How does a binder grip a surface where greasy side chains sit among polar groups and exposed backbone? It has to cover the nonpolar parts without stranding any polar group away from water. That was the problem posed by this site on the chaperone NapD from Alphaproteobacteria, and the binder was a nanobody.

Here is the target: MLNICGCLVHTMPEMTDSVIAAINEIEGGEVHAQEDGRIVVTVEDTETQRASEQIMDMHQIPGVLTVTLTYHHFEEMGASAPNLDQPTH

And here is the starting nanobody: EVQLVESGGGLVQPGGSLTLSCAASGSTFGIVAMAWYRQAPGKKRELVAGIDILGYGFYMDSVKGRFTISRDNAKNSVYLQMNSLRAEDTAVYYCAAYQETDSLTEYWGQGTLVTVSS

The two are predicted to dock like this:
């Protein structure tokens, strides 16, 4: 099961470099771009940490003002079931 | 518009304590974080501490362990408890607030003076 979340992280501009460094230490996290205190990030489930926990961890990084979920992609893995955009009931 | 009013500054001895307050008023919907900055004579303004909407606070290394930031969301207020004050903490302390609507907007208070001296 693969859960990928795209996030926009707004940070104090003075803290941009340290916030990026902290995000890069998050196992499922990846920085894609940054501009004027805005950082585009994805997080994905790992063996040790769900994407949602990684998002909460980003809220605690010094300098972070907001973490906004910009998209959510869910994909089943391992089974032959096709990827579905909506939850299985 | 958001207006910020700081209070609680004053003269204190080294090792002493002060509590700064900052109240936001006006169109306060969408304030997602608040912070304290300070500016000592002859120095540029520097970040001291901030707090997000969930109540998570963060601190610069120079004040970590001595200062505590807290927030009352119902009052749109932030507080800075300053303990074990040192002469180098002498500065004008400014409150900042960050409001997210279409974009992130930054507001500043007028500042409150903290003097730490014998």
């Amino acid at each position: 099961m693969l859960n990928i979340c795209g996030c926009l992280v707004h940070t104090m501009p003075e803290m941009t470099d340290s916030v990026i460094a902290a995000i890069n230490e998050i196992e499922g996290g990846e920085v894609h771009a940054q501009e004027d205190g805005r950082i585009v990030v994805t997080v994905e489930d790992t063996e040790t940490q769900r994407a949602s926990e990684q998002i909460m961890d980003m809220h605690q990084i010094p300098g972070v003002l907001t973490v906004t979920l910009t998209y959510h992609h869910f994909e089943e893995m391992g089974a032959s079931a096709p990827n579905l955009d909506q939850p299985t009931h | 518009e958001v207006q910020l009013v700081e209070s609680g500054g004053g003269l204190v001895q080294p090792g002493g304590s002060l509590t700064l307050s900052c109240a936001a008023s006006g169109s306060t919907f969408g304030i997602v974080a608040m912070a304290w900055y300070r500016q000592a004579p002859g120095k540029k303004r520097e970040l001291v501490a901030g707090i997000d909407i969930l109540g998570y606070g963060f601190y610069m290394d120079s004040v970590k362990g001595r200062f505590t930031i807290s927030r009352d969301n119902a009052k749109n207020s932030v507080y800075l408890q300053m303990n074990s004050l040192r002469a180098e903490d002498t500065a004008v302390y400014y409150c900042a607030a960050y409001q997210e609507t279409d974009s992130l907007t930054e507001y500043w208070g007028q500042g409150t003076l903290v003097t730490v001296s014998s």

Every structure and outcome here reflects a prediction model's view of the interface, not a laboratory measurement. Residues are numbered sequentially along each chain, not by an antibody scheme. Mutations were always in the binder, and each variant was built on and compared with the best design so far, which I'll call the template.

## Variant 1: E100L

We begin in CDR3 with E100, which had no contacts we could trust, because the starting nanobody could not be placed reliably on NapD. In this binder, E100L boosted predicted binding. The leucine only grazed the target's H10, T66 and T68, so removing a charge may have mattered more than adding contact. This variant became the template.

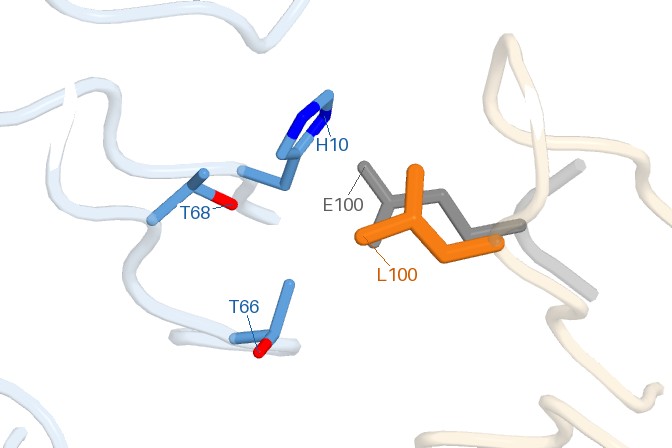
E100L beside target H10, T66 and T68, with the old side chain gray, the new one orange and target residues blue. In every panel, a dashed line is a polar contact in that particular model; some don't hold up in repeat predictions, and the text doesn't count them.

## Variant 2: F58P

In CDR2, F58 lay against the target's loop residues M12, M15, P62 and G63. With F58P introduced, what we saw was far looser predicted binding. The complex no longer had a dependable arrangement. Proline removes the aromatic ring and constrains the backbone, and either could have hurt. The template kept F58.

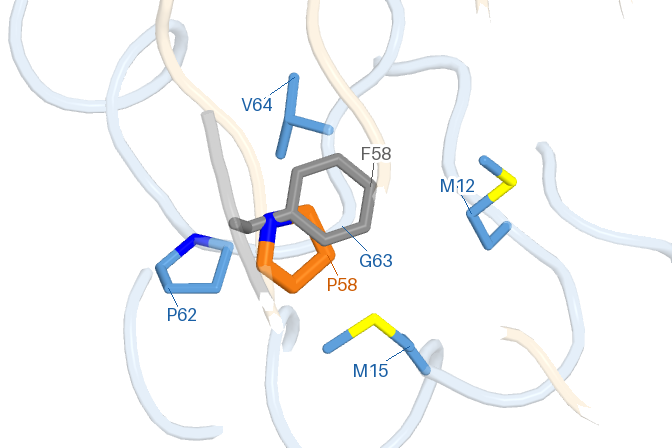
F58P laid onto the earlier design's pose, with target M12, M15, P62, G63 and V64.

## Variant 3: L104W

Back in CDR3, L104 rested on the target's H10. The binder with L104W was predicted to outbind the template. Tryptophan kept H10 and also reached target L65, as did the binder's F58. The broad indole probably bridged two strand residues that leucine could not span. The mutation was carried forward.

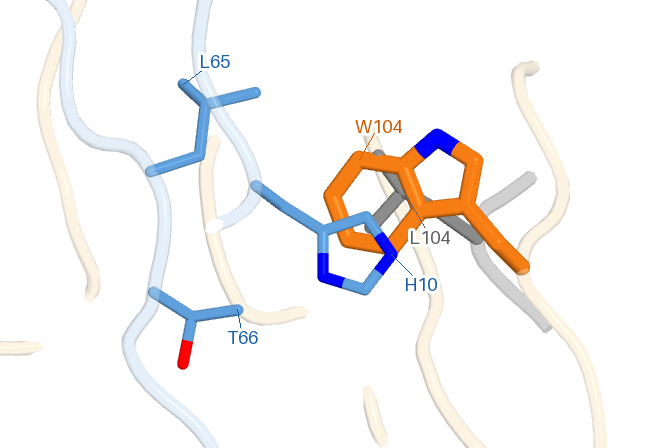
L104W with target H10, L65 and T66.

## Variant 4: F58A

F58 now touched target L65 as well as M12, M15, P62 and G63. Within the binder, the F58A change sharply decreased modelled affinity. No reliable binding geometry remained. Alanine lacks proline's backbone constraint, so this pointed toward the missing ring as a cause. The mutation was dropped.

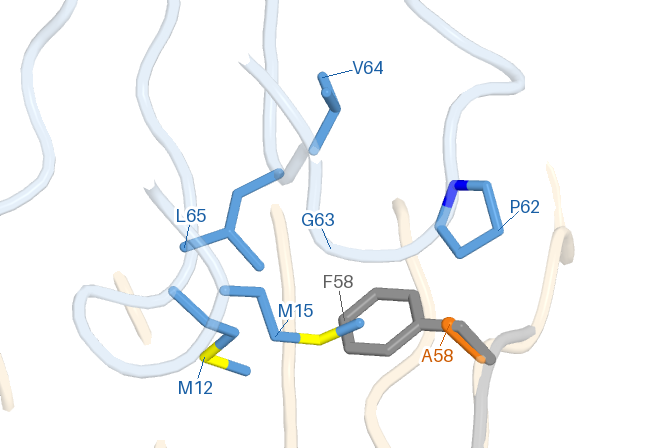
F58A laid onto the earlier design's pose, with target M12, M15 and P62 through L65.

## Variant 5: D52N

D52, in CDR2, held a carboxylate's charge close to the interface and contacted target L65. For predicted binding, D52N was beneficial. Asparagine kept that contact and hydrogen-bonded to the backbone of target H59 and V64. Next door, the binder's I53 gained a backbone-to-backbone hydrogen bond with L65 and contact with T66. An amide can donate hydrogen bonds to carbonyls where a carboxylate cannot, which plausibly explains the gain. N52 joined the template.

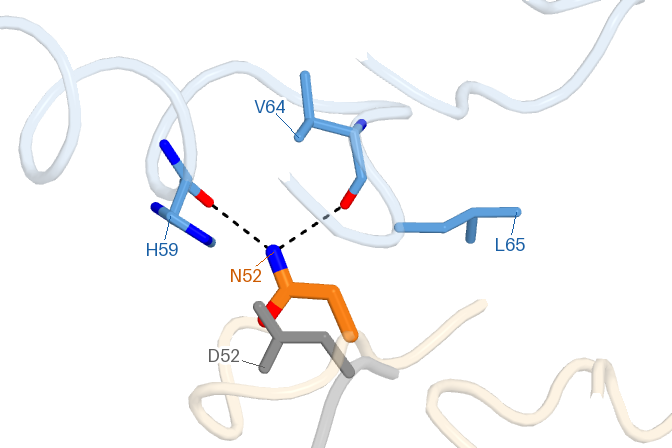
D52N with target H59, V64 and L65.

## Variant 6: F58N

In this new template, F58 still covered target M12, M15, P62, G63 and L65. When F58N was introduced, computed binding was weakened. Asparagine reached only P62 and G63. The binder's Y37 also lost target M12, and its I53 lost both L65 and T66. A small polar group seemed a poor cover for methionines and leucine, and F58 stayed.

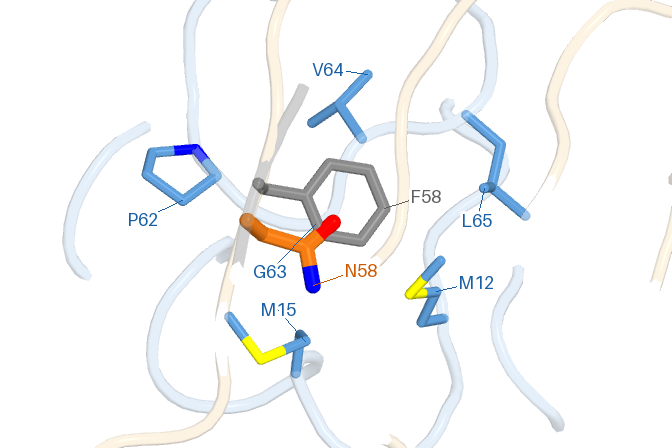
F58N with target M12, M15 and P62 through L65.

## Variant 7: F58P

Proline again replaced the ring that spanned the target's two methionines, P62, G63 and L65. In this binder, F58P reduced predicted binding and was not kept. Proline held all those partners except L65, while the binder's Y37 and I53 lost the same contacts as with asparagine. The penalty was milder than before, perhaps because the template now carried D52N/L104W to hold the complex together.

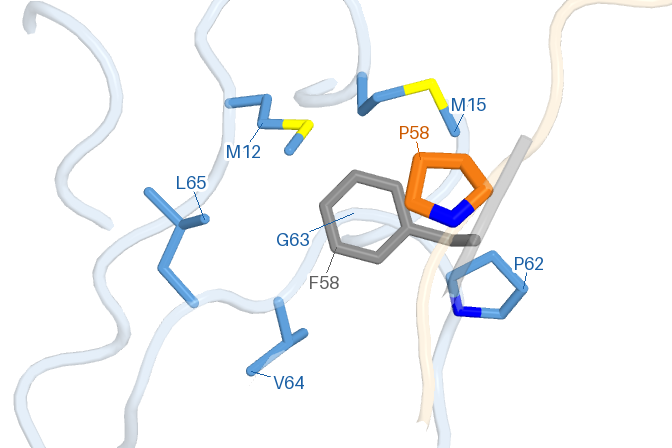
F58P with target M12, M15 and P62 through L65.

## Variant 8: F58Y

What about keeping that ring, with its contacts to the target's loops and L65, and adding a hydroxyl? With F58Y, what we saw was much looser modelled binding. Tyrosine retained M12, M15, P62 and G63 and lost only L65. The contacts alone hardly explain so large a drop, though the hydroxyl may have been crowded or cut off from water. The template was unchanged.

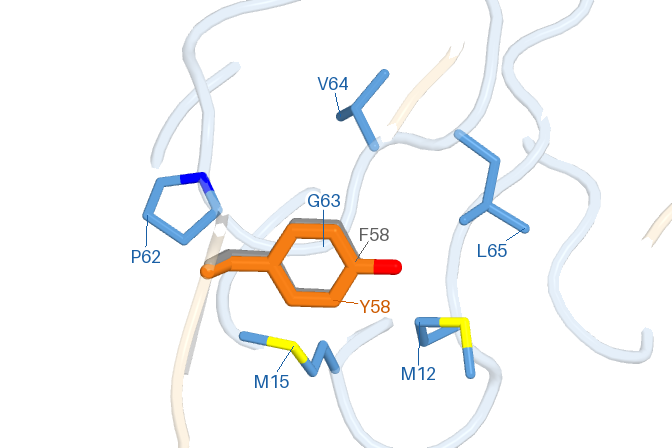
F58Y with target M12, M15 and P62 through L65.

## Variant 9: N52F

The binder's N52 touched target L65 and bonded to the backbone of H59 and V64. The binder with N52F was predicted to underperform the template badly. It could not be docked with any certainty. Phenylalanine cannot make those hydrogen bonds and was probably too bulky so near the target's backbone. N52 was retained.

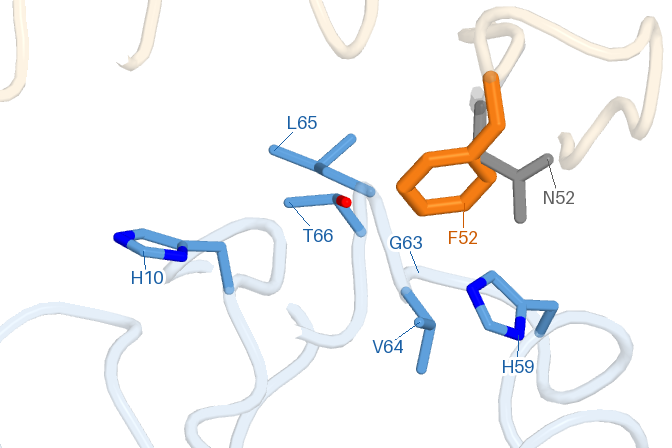
N52F laid onto the earlier design's pose, with target H10, H59 and G63 through T66.

## Variant 10: I53L

I53, in CDR2, leaned on target T66 and shared a backbone hydrogen bond with L65. The I53L change did not appreciably alter predicted affinity. Yet leucine made no persistent contact with the target. That suggests the I53 contacts contributed little, and that the benefit of D52N arose mainly at position 52 itself. The template kept isoleucine.

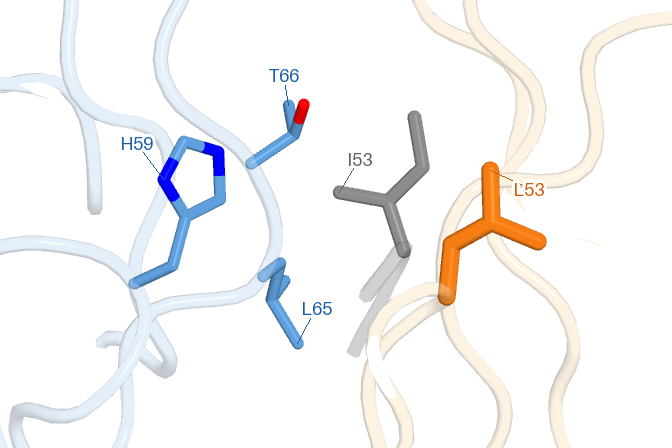
I53L with target H59, L65 and T66.

## Variant 11: W104Y

The binder's W104 spanned target H10 and L65. For computed binding, W104Y was harmful. Tyrosine lost H10 and just brushed L65, so its smaller ring apparently could not cover the same surface as an indole. Tryptophan stayed.

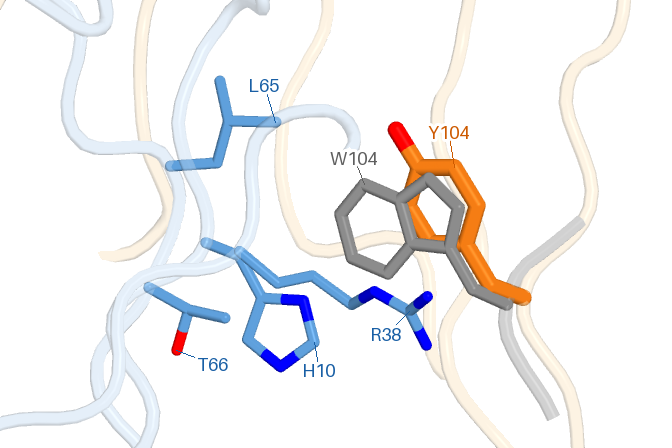
W104Y with target H10, R38, L65 and T66.

## Variant 12: F58H

We return to F58, seated on target M12, M15, P62, G63 and L65. When F58H was introduced into the template, predicted binding was greatly weakened. Histidine kept only P62 and G63, adding a hydrogen bond to the G63 backbone. Elsewhere, binder L54 gained target M56, while binder L47 lost M15. The new bond presumably could not repay the lost nonpolar contact, and the variant was set aside.

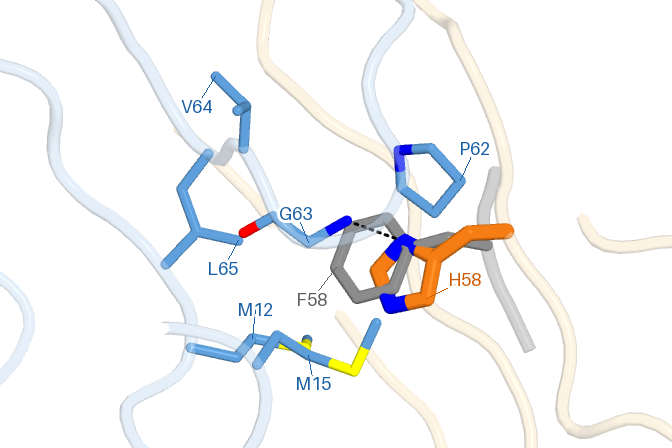
F58H with target M12, M15 and P62 through L65.

## Variant 13: I53F

Next, an aromatic ring replaced I53, the partner of target L65 and T66. In this binder, I53F left modelled binding about the same. Phenylalanine found no lasting partner, although binder L47 picked up target E14. As with leucine, this side chain seemed to matter little, and the template stood.

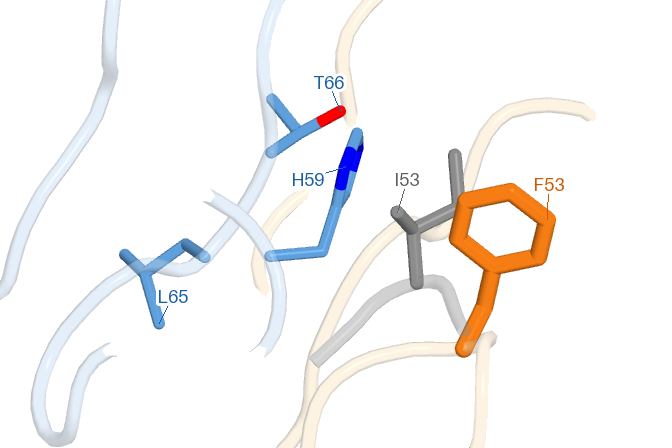
I53F with target H59, L65 and T66.

## Variant 14: W104H

Here an imidazole took the place of the indole lying on target H10 and L65. With W104H, what we saw was far looser predicted binding. Histidine touched target H10 and R38 and hydrogen-bonded to R38, but gave up L65. The binder's Y37, L47 and F58 lost target E14, M15 and L65, respectively. Such scattered losses suggest that the whole nanobody sat differently. The mutation was not kept.

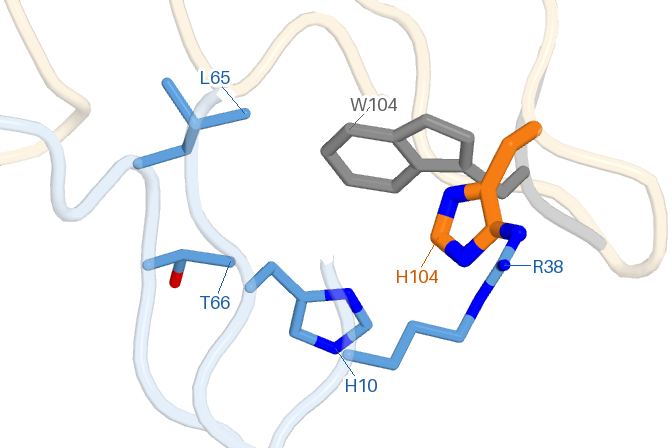
W104H with target H10, R38, L65 and T66.

## Variant 15: W104G

What if the side chain covering target H10 and L65 was removed altogether? The binder with W104G underperformed the template in the prediction. Glycine had no consistent contact, and binder F58 lost L65, hinting again that tryptophan helped seat that ring. Still, having no side chain cost less than having histidine, so size was probably not the whole story. W104 remained.

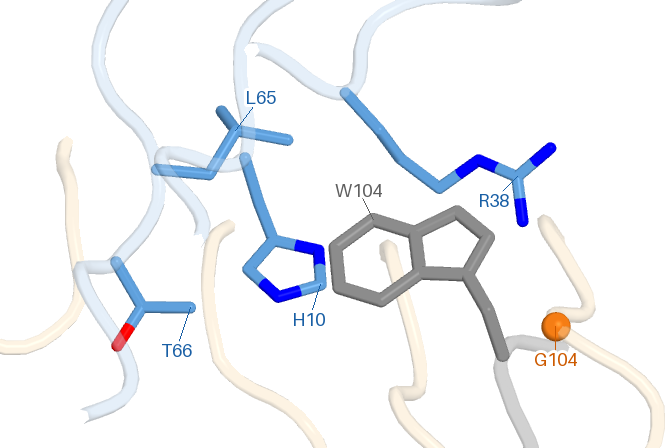
W104G with target H10, R38, L65 and T66.

## Variant 16: A33K

Over in CDR1, A33 set its methyl group against target L65. The A33K change greatly decreased computed affinity. The nanobody no longer settled into a trustworthy position. A long, charged lysine likely found neither room nor a partner beside that leucine, and the template kept alanine.

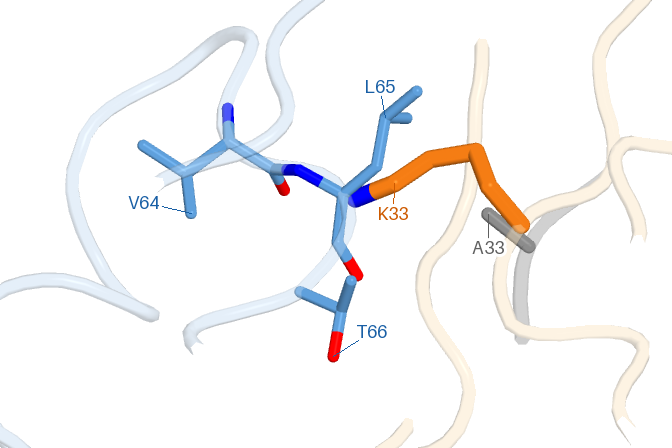
A33K laid onto the earlier design's pose, with target V64, L65 and T66.

## Variant 17: W104Q

This time a flexible amide replaced the indole on target H10 and L65. For predicted binding, W104Q was very harmful. Glutamine only skimmed those two residues, and the binder's Y37, L47 and F58 lost the same contacts as with W104H. Both of these polar replacements fared worse than glycine, perhaps because they were costly to bury and disturbed the framework's contacts too. The template was unchanged.

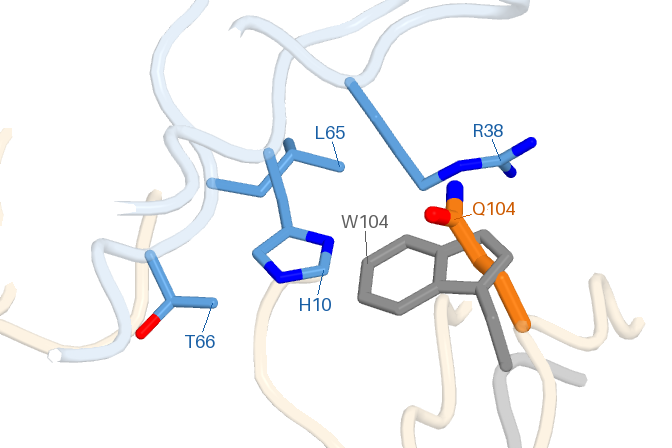
W104Q with target H10, R38, L65 and T66.

## Variant 18: A33G

Glycine at position 33 removed the methyl group that met target L65. When A33G was introduced, modelled binding was left essentially unchanged. Contact with L65 became faint, while binder L47 gained target E14 and binder M60 gained target M15. Either the methyl mattered little or those gains offset its loss. A33 stayed.

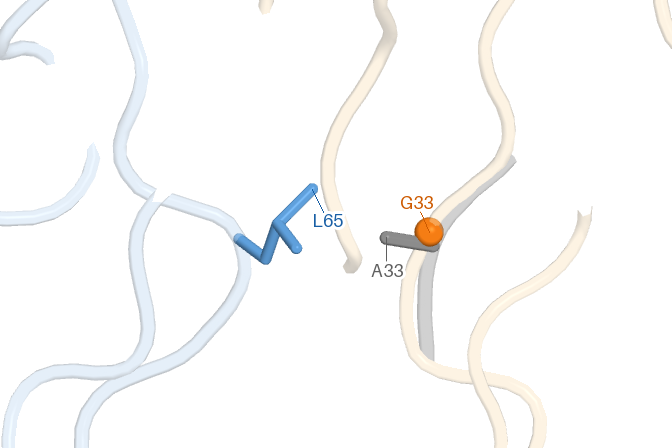
A33G with target L65.

## What this target wants

The best design overall carried D52N/E100L/L104W. It was predicted to bind far better than the start, with a confidently modelled interface.

Here is its sequence: EVQLVESGGGLVQPGGSLTLSCAASGSTFGIVAMAWYRQAPGKKRELVAGINILGYGFYMDSVKGRFTISRDNAKNSVYLQMNSLRAEDTAVYYCAAYQLTDSWTEYWGQGTLVTVSS

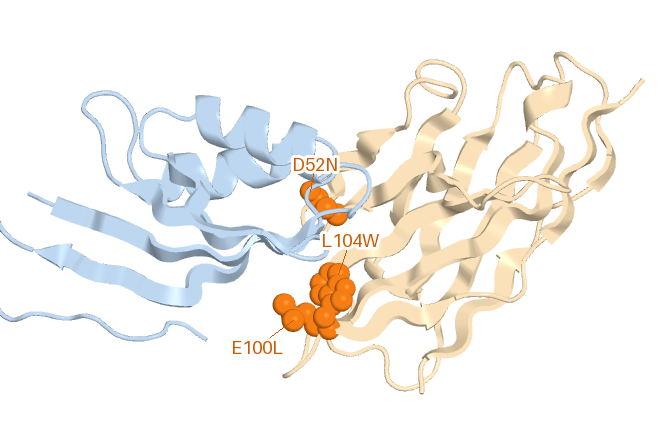
The whole final complex, with the target pale blue, the binder pale orange and the side chains of D52N/E100L/L104W as orange spheres.

So what did the predictions favor? They favored a binder gathered around the target's L65, which met A33, N52, I53, F58, Y98 and W104 from all three CDRs. Around that center, the binder's framework residues Y37 and L47 covered the target loop bearing M12, E14 and M15, while its L54 and Y56 rested on the helix at H59.

Three positions were particularly selective. Position 58 favored phenylalanine against the target's methionine-lined loops, and even tyrosine was no substitute. Position 104 favored tryptophan, broad enough to span target H10 and L65. Position 52 favored asparagine, a small neutral side chain able to hydrogen-bond to the target's backbone. Beyond those, leucine was preferred to glutamate at 100, position 33 accepted alanine or glycine, and position 53 tolerated each hydrophobic residue tried.

The predictions argued against charge or bulk at 52, lysine at 33, and smaller or more polar replacements at 58 and 104. At both of those aromatic positions, histidine made a new hydrogen bond and predicted binding still fell steeply. The favored hydrogen bonds at 52, by contrast, came with the nonpolar contacts left intact.